Substitutions in a minibinder against ribosomal protein uL1c

The starting design is a 69-residue minibinder with three helices, set against large ribosomal subunit protein uL1c from Cyanidium caldarium.

Target sequence: MVKIRSRRFKILQSQISVEKMCEPIEAINLLKSGPKAKFSETFEVHCCLDLNTKYSDQQLRASVVLPKGTGKRTKIAVITNEAEVNKIKNFGVDIVGSKDLVESIANGFLEFDQLLTTPDMMPVIAKVGKILGPRGLMPSPKSGSVTSDIYNAIQEFKKGKLEYRTDKSGIVHSIIGKIDFTAEDLLNNLIAIKKSIDQNRPNGAKGKYWKNMYLCTTMSPAIKIDFNKLQELEKNYGQN

Starting binder: SPYHLSPDEEEELNGYIEMGIDFFLAKYRDEIRSAAQERRIRRALRRAIREPEPVDLELLRRILFRILQ

Structure prediction before any mutation:
């Protein structure tokens, strides 16, 4: 079958060279231009890292709070012990449960974007690890989704905390916002993810850590980012 | 069944199970008297977690204290 591409995609493709790097703000503005899709597109980053993920000391899994948020409401599920379930219901989460929620997940209930848990429930959640793991929904202490301070974790993920990890090829795939965010807000989020990946460099990482960085939207080709220009912006941006 | 976990997926699942057991046992460290006793507890907990039947914290506590006796 011939791949069908949107008018937006074709117009953007004619303006993008696969071999040419683009300054971060220019890439953002180019991707924001052109005919709008039917729906609000998500702005995405793809961070190609020099990691061999077969080795545990070269695996990257962490989290970052996007300073401008993600632009979508994150549907949060919480698994905790039965004594705490009612207290957490009153805290304003979307889904909360105990063993009953674990059994629902085992039966195919996956209608949430983020799963948080207290450490005491981890052996119960492990039963559905084969369901949650491949989907990136398995809670982890490294990303803060397994924590005794569940109330703080709920607030962080509501604010726009994202978990990220490398795929098998050493690429981190993440969102940085919606296409209707300002270019400045998208750049702020992009810099935050870049800083987070640097700060969480695995101990076993060898050589040059960063290979490439690409930006795209849902209905666009990818633009290769001039990483040196991004590093210059990071130095001048401060810690805002 | 033709649907098996790959070796990588099976290793990842085992990692989740061991992490869950580690979190569970952290609360009971003072009550475990020997490495041999801990190995027996872990074996029993792994079996319960891997079986198709539902698992809750009360079941895991029962398994733990049955072996501690």
């Amino acid at each position: 079958m011939v791949k069908i591409r949107s008018r937006r995609f074709k117009i953007l493709q004619s303006q993008i060279s696969v071999e040419k790097m683009c300054e971060p703000i220019e890439a953002i503005n180019l991707l924001k231009s052109g005919p709008k899709a039917k729906f609000s597109e998500t702005f995405e980053v793809h961070c190609c890292l020099d990691l061999n993920t077969k080795y545990s000391d070269q695996q990257l899994r962490a989290s970052v709070v996007l300073p401008k948020g993600t632009g979508k409401r994150t549907k949060i599920a919480v698994i905790t012990n039965e004594a705490e379930v009612n207290k957490i219901k009153n805290f304003g989460v979307d889904i909360v449960g105990s063993k009953d929620l674990v059994e629902s997940i085992a039966n195919g209930f996956l209608e949430f974007d983020q799963l948080l848990t207290t450490p005491d429930m981890m052996p119960v959640i492990a039963k559905v690890g084969k369901i949650l793991g491949p989907r990136g929904l398995m809670p982890s202490p490294k990303s803060g989704s397994v924590t005794s301070d569940i109330y703080n974790a709920i607030q962080e993920f509501k604010k726009g905390k994202l978990e990220y990890r490398t795929d098998k090829s050493g690429i981190v795939h993440s969102i940085i916002g919606k296409i209707d965010f300002t270019a400045e807000d998208l750049l702020n989020n992009l810099i935050a993810i870049k800083k987070s990946i640097d700060q969480n460099r695995p101990n076993g990482a060898k050589g040059k850590y960063w290979k490439n960085m690409y930006l795209c939207t849902t209905m666009s080709p990818a633009i290769k980012i001039d990483f040196n220009k991004l590093q210059e912006l990071e130095k001048n941006y401060g810690q805002n | 069944s033709p649907y098996h976990l790959s070796p990588d997926e099976e290793e990842e699942l085992n990692g989740y199970i061991e992490m869950g057991i580690d979190f569970f046992l952290a609360k009971y460290r003072d009550e475990i008297r020997s490495a041999a006793q801990e190995r027996r507890i872990r074996r029993a907990l792994r079996r319960a977690i891997r079986e198709p039947e539902p698992v809750d914290l009360e079941l895991l506590r029962r398994i733990l204290f049955r072996i501690l006796q």

The binder's first helix lays L13, Y16, M19, F23 and F24 across a largely nonpolar target surface that includes M122, P123, G129 and P141. From the second helix, binder I49 meets target P123, A126 and K127. The following loop hydrogen-bonds to target K127 and pairs binder D56 with target K99, and the third helix adds L57 and L60.

All structures and binding outcomes here are computed, and none has been tested experimentally. Each candidate is compared with the baseline, the best design up to that point.

Q: Does changing G to F at position 20, P to D at 52 and P to D at 54 reduce predicted affinity?

A: Yes, it seems to decrease, and the candidate cannot be placed reliably. Binder G20 lies close to target M122 and P123, where a ring may not fit. Replacing P54 also puts an acid where the binder meets target E103. Either could be responsible.

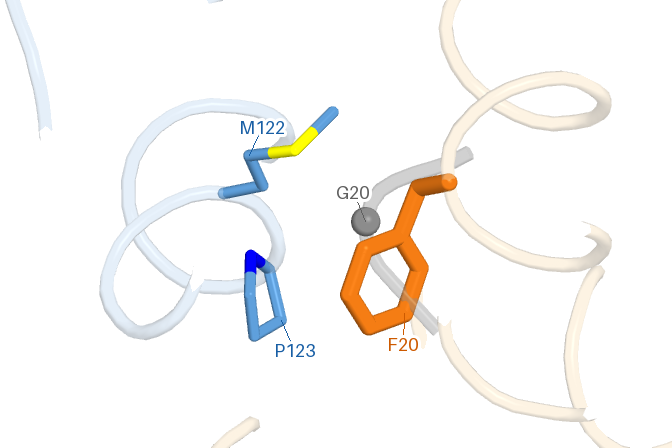
G to F at position 20 near target M122 and P123, with the old side chain gray, the new one orange and target residues blue. Dashes in these pictures mark polar contacts in a single prediction; the text follows the consensus of the predictions, so the two can differ.

Q: What happens to binding with D to L at position 56, L to I at 57 and E to Q at 58?

A: It likely goes down, with an uncertain pose. Leucine cannot keep binder D56's salt bridge to target K99, and isoleucine reshapes the side chain resting on target D120, M121 and V124. Binder E58 has no lasting contact to lose.

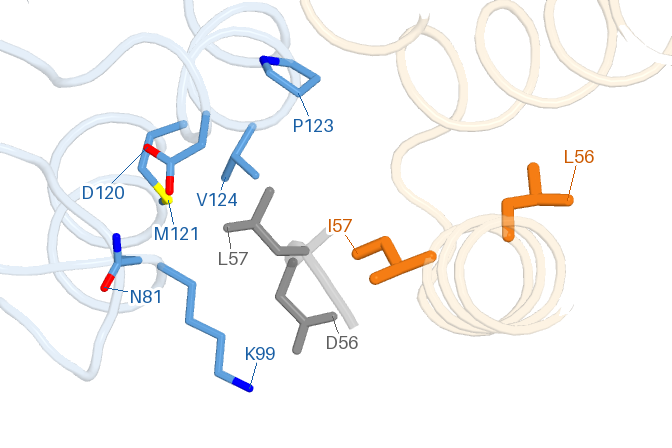
L to I at position 57 and D to L at 56, overlaid on the earlier pose, with target K99, D120, M121 and V124.

Q: Claim: with Y to F at position 16, E to K at 53 and D to F at 56, the candidate binds about as well as the baseline. True or false?

A: False; it is predicted to bind worse, and its placement is unclear. Binder Y16, against target G129, G133 and M138, loses its hydroxyl, while position 53 turns positive near target K127. The acid facing target K99 disappears again, a plausible but unisolated cause.

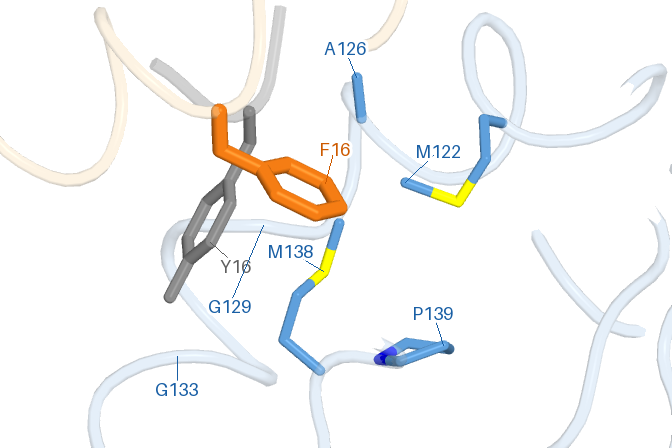
Y to F at position 16, overlaid on the earlier pose, with target G129, G133 and M138.

Q: Does I to W at position 49 reduce predicted affinity?

A: Yes, it appears to fall, and no dependable pose emerges. Binder I49 fits against target P123, A126 and K127, and its backbone hydrogen-bonds to K127. The broad indole may be too large for that space.

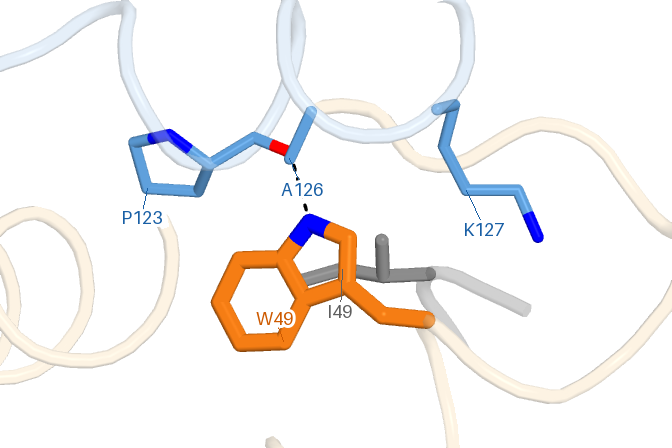
I to W at position 49 beside target P123, A126 and K127.

Q: What happens to binding with L to V at position 13 and E to G at 51?

A: It likely goes up, and this candidate becomes the baseline. Binder residue 13 shifts its contact from target G129 to K130, and binder Y3 gains target I131. G51 keeps the hydrogen bond to target K127, which uses the binder's backbone and needs no side chain. The substitutions cannot be credited separately.

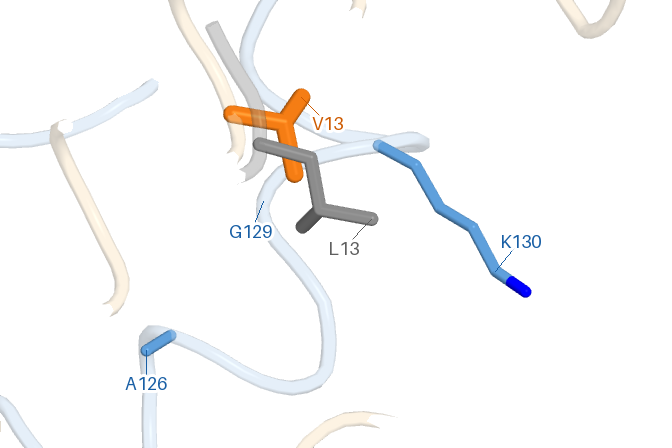
L to V at position 13 beside target A126, G129 and K130.

Q: Claim: Y to F at position 3 with L to R at 57 leaves binding about equal. True or false?

A: False; modelled binding is worse and the pose is doubtful. Binder Y3, against target I131, loses only a hydroxyl. Arginine is the bigger chemical change, bringing a charge to where binder L57 touches nonpolar target M121 and V124, so it is the likelier cause.

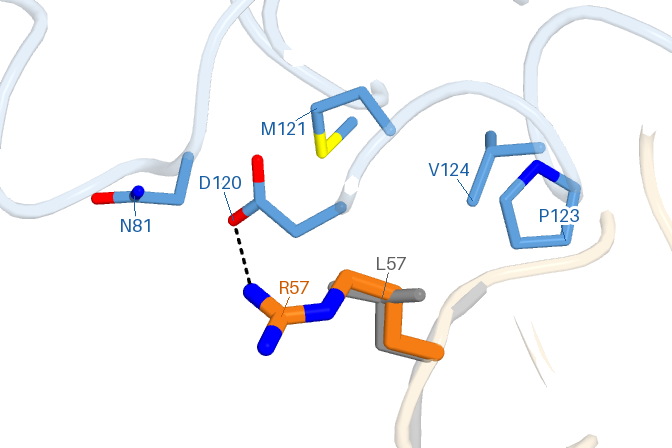
L to R at position 57 near target D120, M121 and V124.

Q: Does changing S to V at position 6, M to I at 19 and F to D at 23 reduce predicted affinity?

A: Yes, it seems to drop sharply, leaving no trustworthy pose. Binder F23 covers target P119, M122, P141 and V146, and a short, charged aspartate is probably a poor match for them. Binder M19 shares M122 and P141, so its replacement may contribute. Binder S6 has no regular contact.

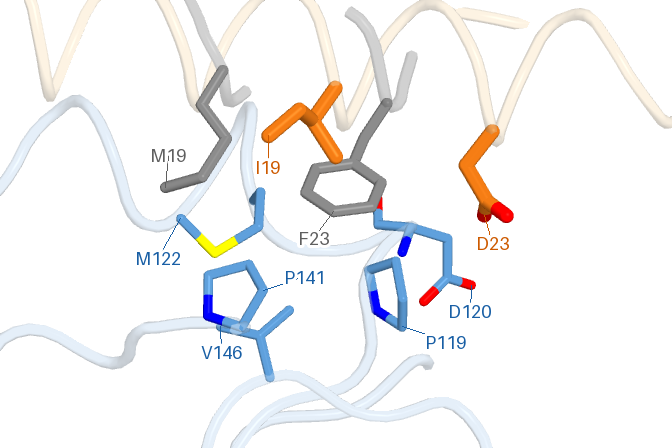
F to D at position 23 and M to I at 19, with target P119, M122, P141 and V146.

Q: What happens to binding with E to M at position 12 and I to F at 49?

A: It likely goes far down, and the arrangement is unresolved. Binder E12 only grazes target R61 and R165, though its charge complements them. Position 49 again receives a ring, which may crowd target A126 and K127.

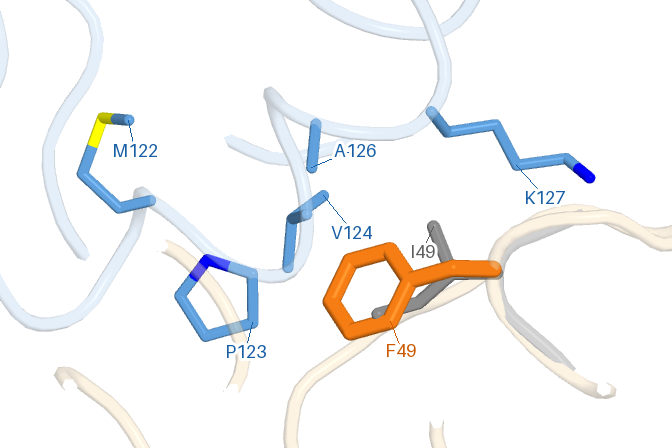
I to F at position 49, overlaid on the earlier pose, with target P123, A126 and K127.

Q: Claim: E to D at position 10 with F to L at 23 leaves binding about equal. True or false?

A: False; this candidate is predicted to bind better and becomes the baseline. Binder residue 10 stays off the interface. L23 keeps target P119, M122 and P141 but no longer reaches V146. Binder Y16 gains target A126, and binder F24 and K27 engage target D120, the lysine through a salt bridge. The smaller side chain may let the helix settle differently, although binder Y3 and V55 lose contacts.

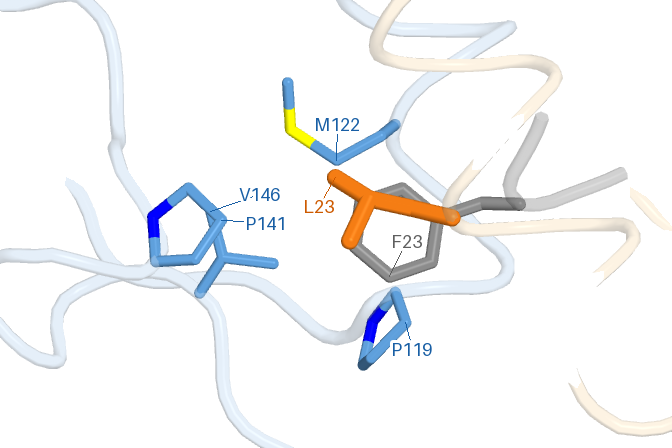
F to L at position 23 among target P119, M122, P141 and V146.

Q: Does L to F at position 23, by itself, reduce predicted affinity?

A: Yes, it appears to fall steeply. The ring regains target V146, and binder M19, I49 and V55 add contacts, but those newly made with target D120, and binder Y16's with target A126, vanish. Leucine evidently suits this baseline better, and extra reach does not guarantee a better fit.

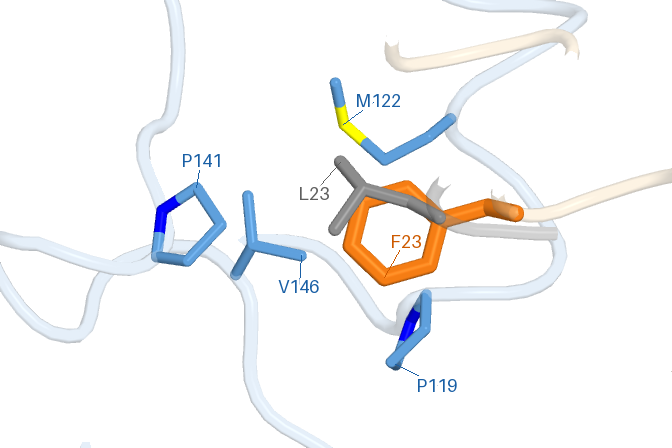
L to F at position 23 among target P119, M122, P141 and V146.

Q: What happens to binding with I to Y at position 49?

A: It likely drops a long way, with no reliable placement. Here binder I49 rests on target P123. Tyrosine fares poorly as tryptophan and phenylalanine do, suggesting too little room for an aromatic side chain.

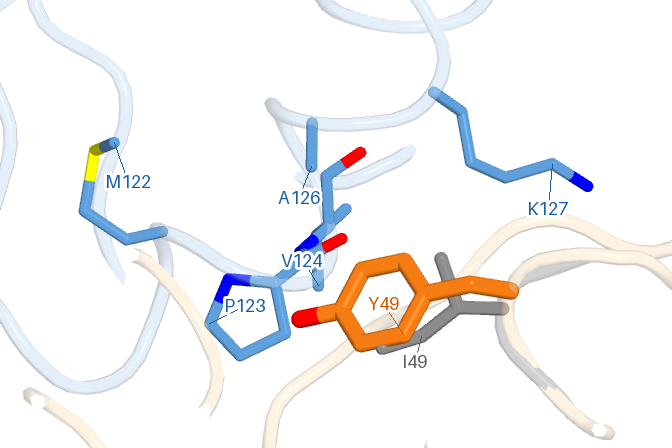
I to Y at position 49, overlaid on the earlier pose, with target P123, A126 and K127.

Q: Claim: K to Q at position 27 with E to L at 31 leaves binding about equal. True or false?

A: False; computed binding is worse. Binder K27's salt bridge to target D120 becomes a hydrogen bond from neutral glutamine, and binder P54 leaves target E103. Binder residue 31 stays clear of the target, so the lost charge pairing is a reasonable explanation.

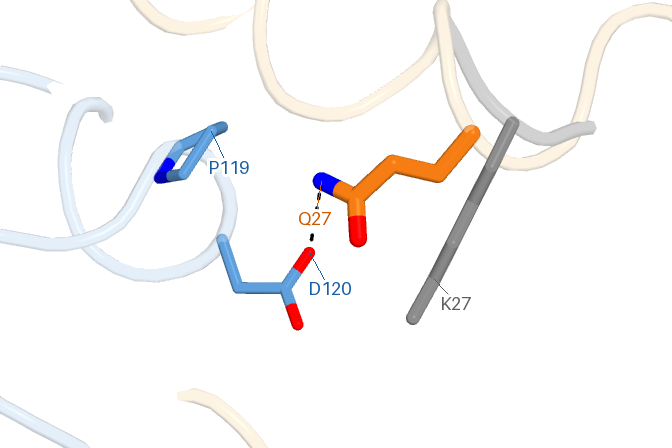
K to Q at position 27 beside target P119 and D120.

Q: Does changing Y to W at position 16, G to F at 20 and L to E at 57 reduce predicted affinity?

A: Yes, it seems to decrease greatly, and the pose is uncertain. Binder Y16 already lies against target A126, G129 and M138, and binder G20 skims target P119, M122 and P123, so larger residues may collide. Binder E57 also brings an acid toward target D120. Any of these could matter.

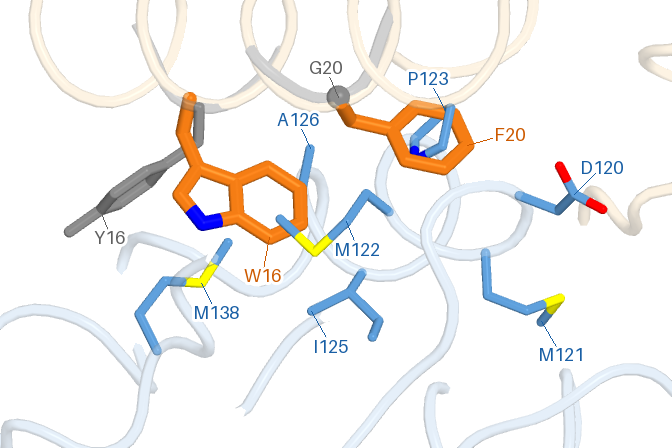
Y to W at position 16 and G to F at 20, overlaid on the earlier pose, with target M122, P123, A126 and M138.

Q: What happens to binding with E to Q at position 12 and P to A at 52?

A: It likely stays put, and the baseline is kept. Binder residue 12 trades a glancing contact with target G133 for equally light ones with G129 and K130. Binder residue 52 loses its faint touch on target K127. Neither seems to bear much load here.

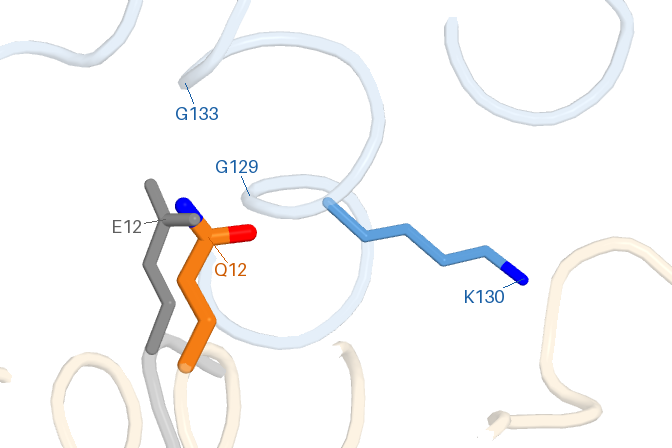
E to Q at position 12 near target G129, K130 and G133.

Q: Claim: V to W at position 13 leaves binding about equal. True or false?

A: False; the candidate is expected to bind better and becomes the baseline. Binder V13 reaches only target K130, whereas W13 covers G129 too and hydrogen-bonds to the backbone of target A126, presumably through its indole NH. Binder I49 regains target A126 and K127. These gains apparently outweigh the losses, which include binder K27's salt bridge.

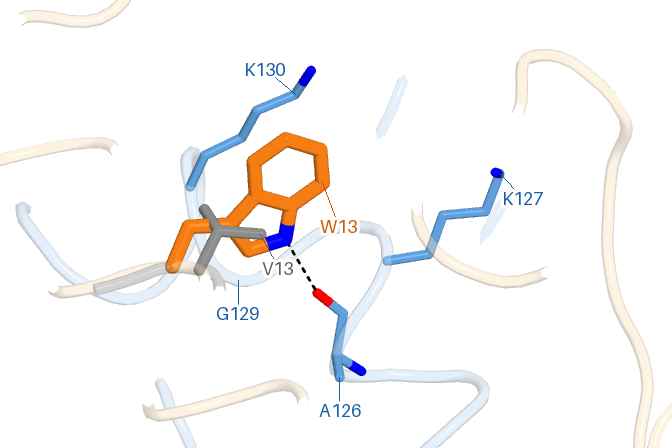
V to W at position 13 beside target A126, K127, G129 and K130.

Q: Does W to Y at position 13 with I to L at 49 reduce predicted affinity?

A: Yes, it seems to fall markedly. Binder Y13 touches target K127 and K130 but loses G129 and the hydrogen bond to A126. Binder L49 also lets go of target A126. Binder Y16 and I17 pick up that alanine, apparently without compensating. The blame cannot be divided between the substitutions.

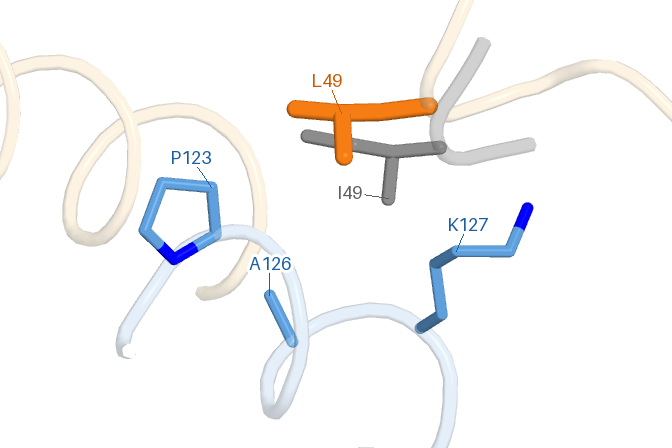
I to L at position 49 beside target P123, A126 and K127.

Q: What happens to binding with E to D at position 18, L to F at 23 and F to Y at 24?

A: It likely goes up, making this the baseline. Binder F23 extends to target V146, Y24 keeps target P123, and D18 stays off the interface. Binder L57 swaps target D120 for V124. Phenylalanine at 23 was costly earlier, but binder K27's salt bridge is now already gone, so there may be less to lose. The contacts do not single out a cause.

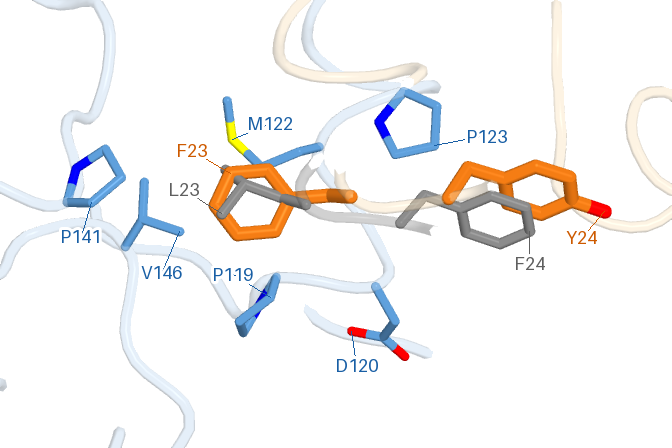
L to F at position 23 and F to Y at 24, with target P119, M122, P123, P141 and V146.

Q: Claim: L to M at position 5, E to D at 12 and P to I at 52 leave binding about equal. True or false?

A: False; predicted binding is far worse, with no convincing pose. In this baseline binder L5 leans on target K130, and binder E12 forms a salt bridge with target R165 that the shorter aspartate may not reach. Replacing P52 could also loosen the binder loop beside target K127.

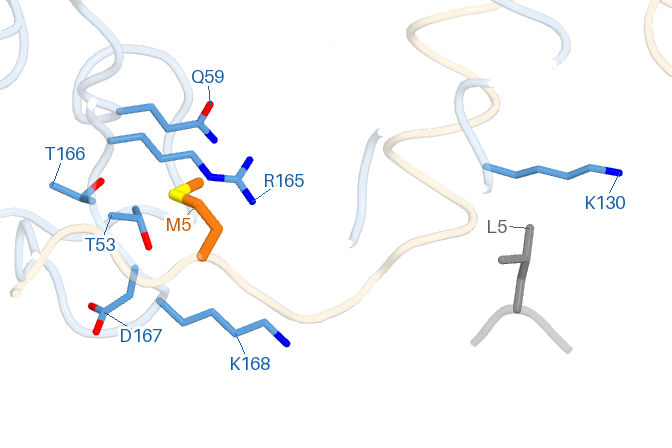
L to M at position 5, overlaid on the earlier pose, with target K130 and R165.

The best design overall is the candidate that introduces D18, F23 and Y24. It differs from the start by D10, W13, D18, Y24 and G51, and its predicted binding is far better, with a confidently modelled interface.

Final binder: SPYHLSPDEDEEWNGYIDMGIDFYLAKYRDEIRSAAQERRIRRALRRAIRGPEPVDLELLRRILFRILQ

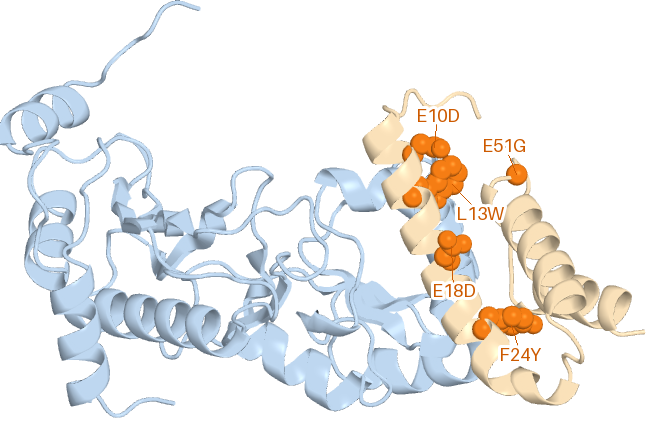
The final complex, with the target pale blue, the binder pale orange and side chains that differ from the start as orange spheres.

The predictions favor a binder that covers the target's nonpolar surface from P119 to P141 with closely fitted side chains. Tryptophan at binder position 13 has direct support, lying over target G129 and K130 while hydrogen-bonding to the A126 backbone. Position 23 wants a hydrophobic residue, leucine or phenylalanine depending on the rest of the design. Position 49 favors isoleucine against target P123, A126 and K127. Binder Y16, M19, Y24, L57 and L60 complete the cover.

Around this core, the modelled interface uses backbone hydrogen bonds from binder residues 49, 51 and 53 to target K127, and pairs binder D56 with target K99 and binder E12 with target R165.

The predictions most clearly disfavor aromatic rings at binder position 49. They also argue against bulk at 20, charge at 23 or 57, and loss of the acid at 56, though those changes appear only alongside other substitutions.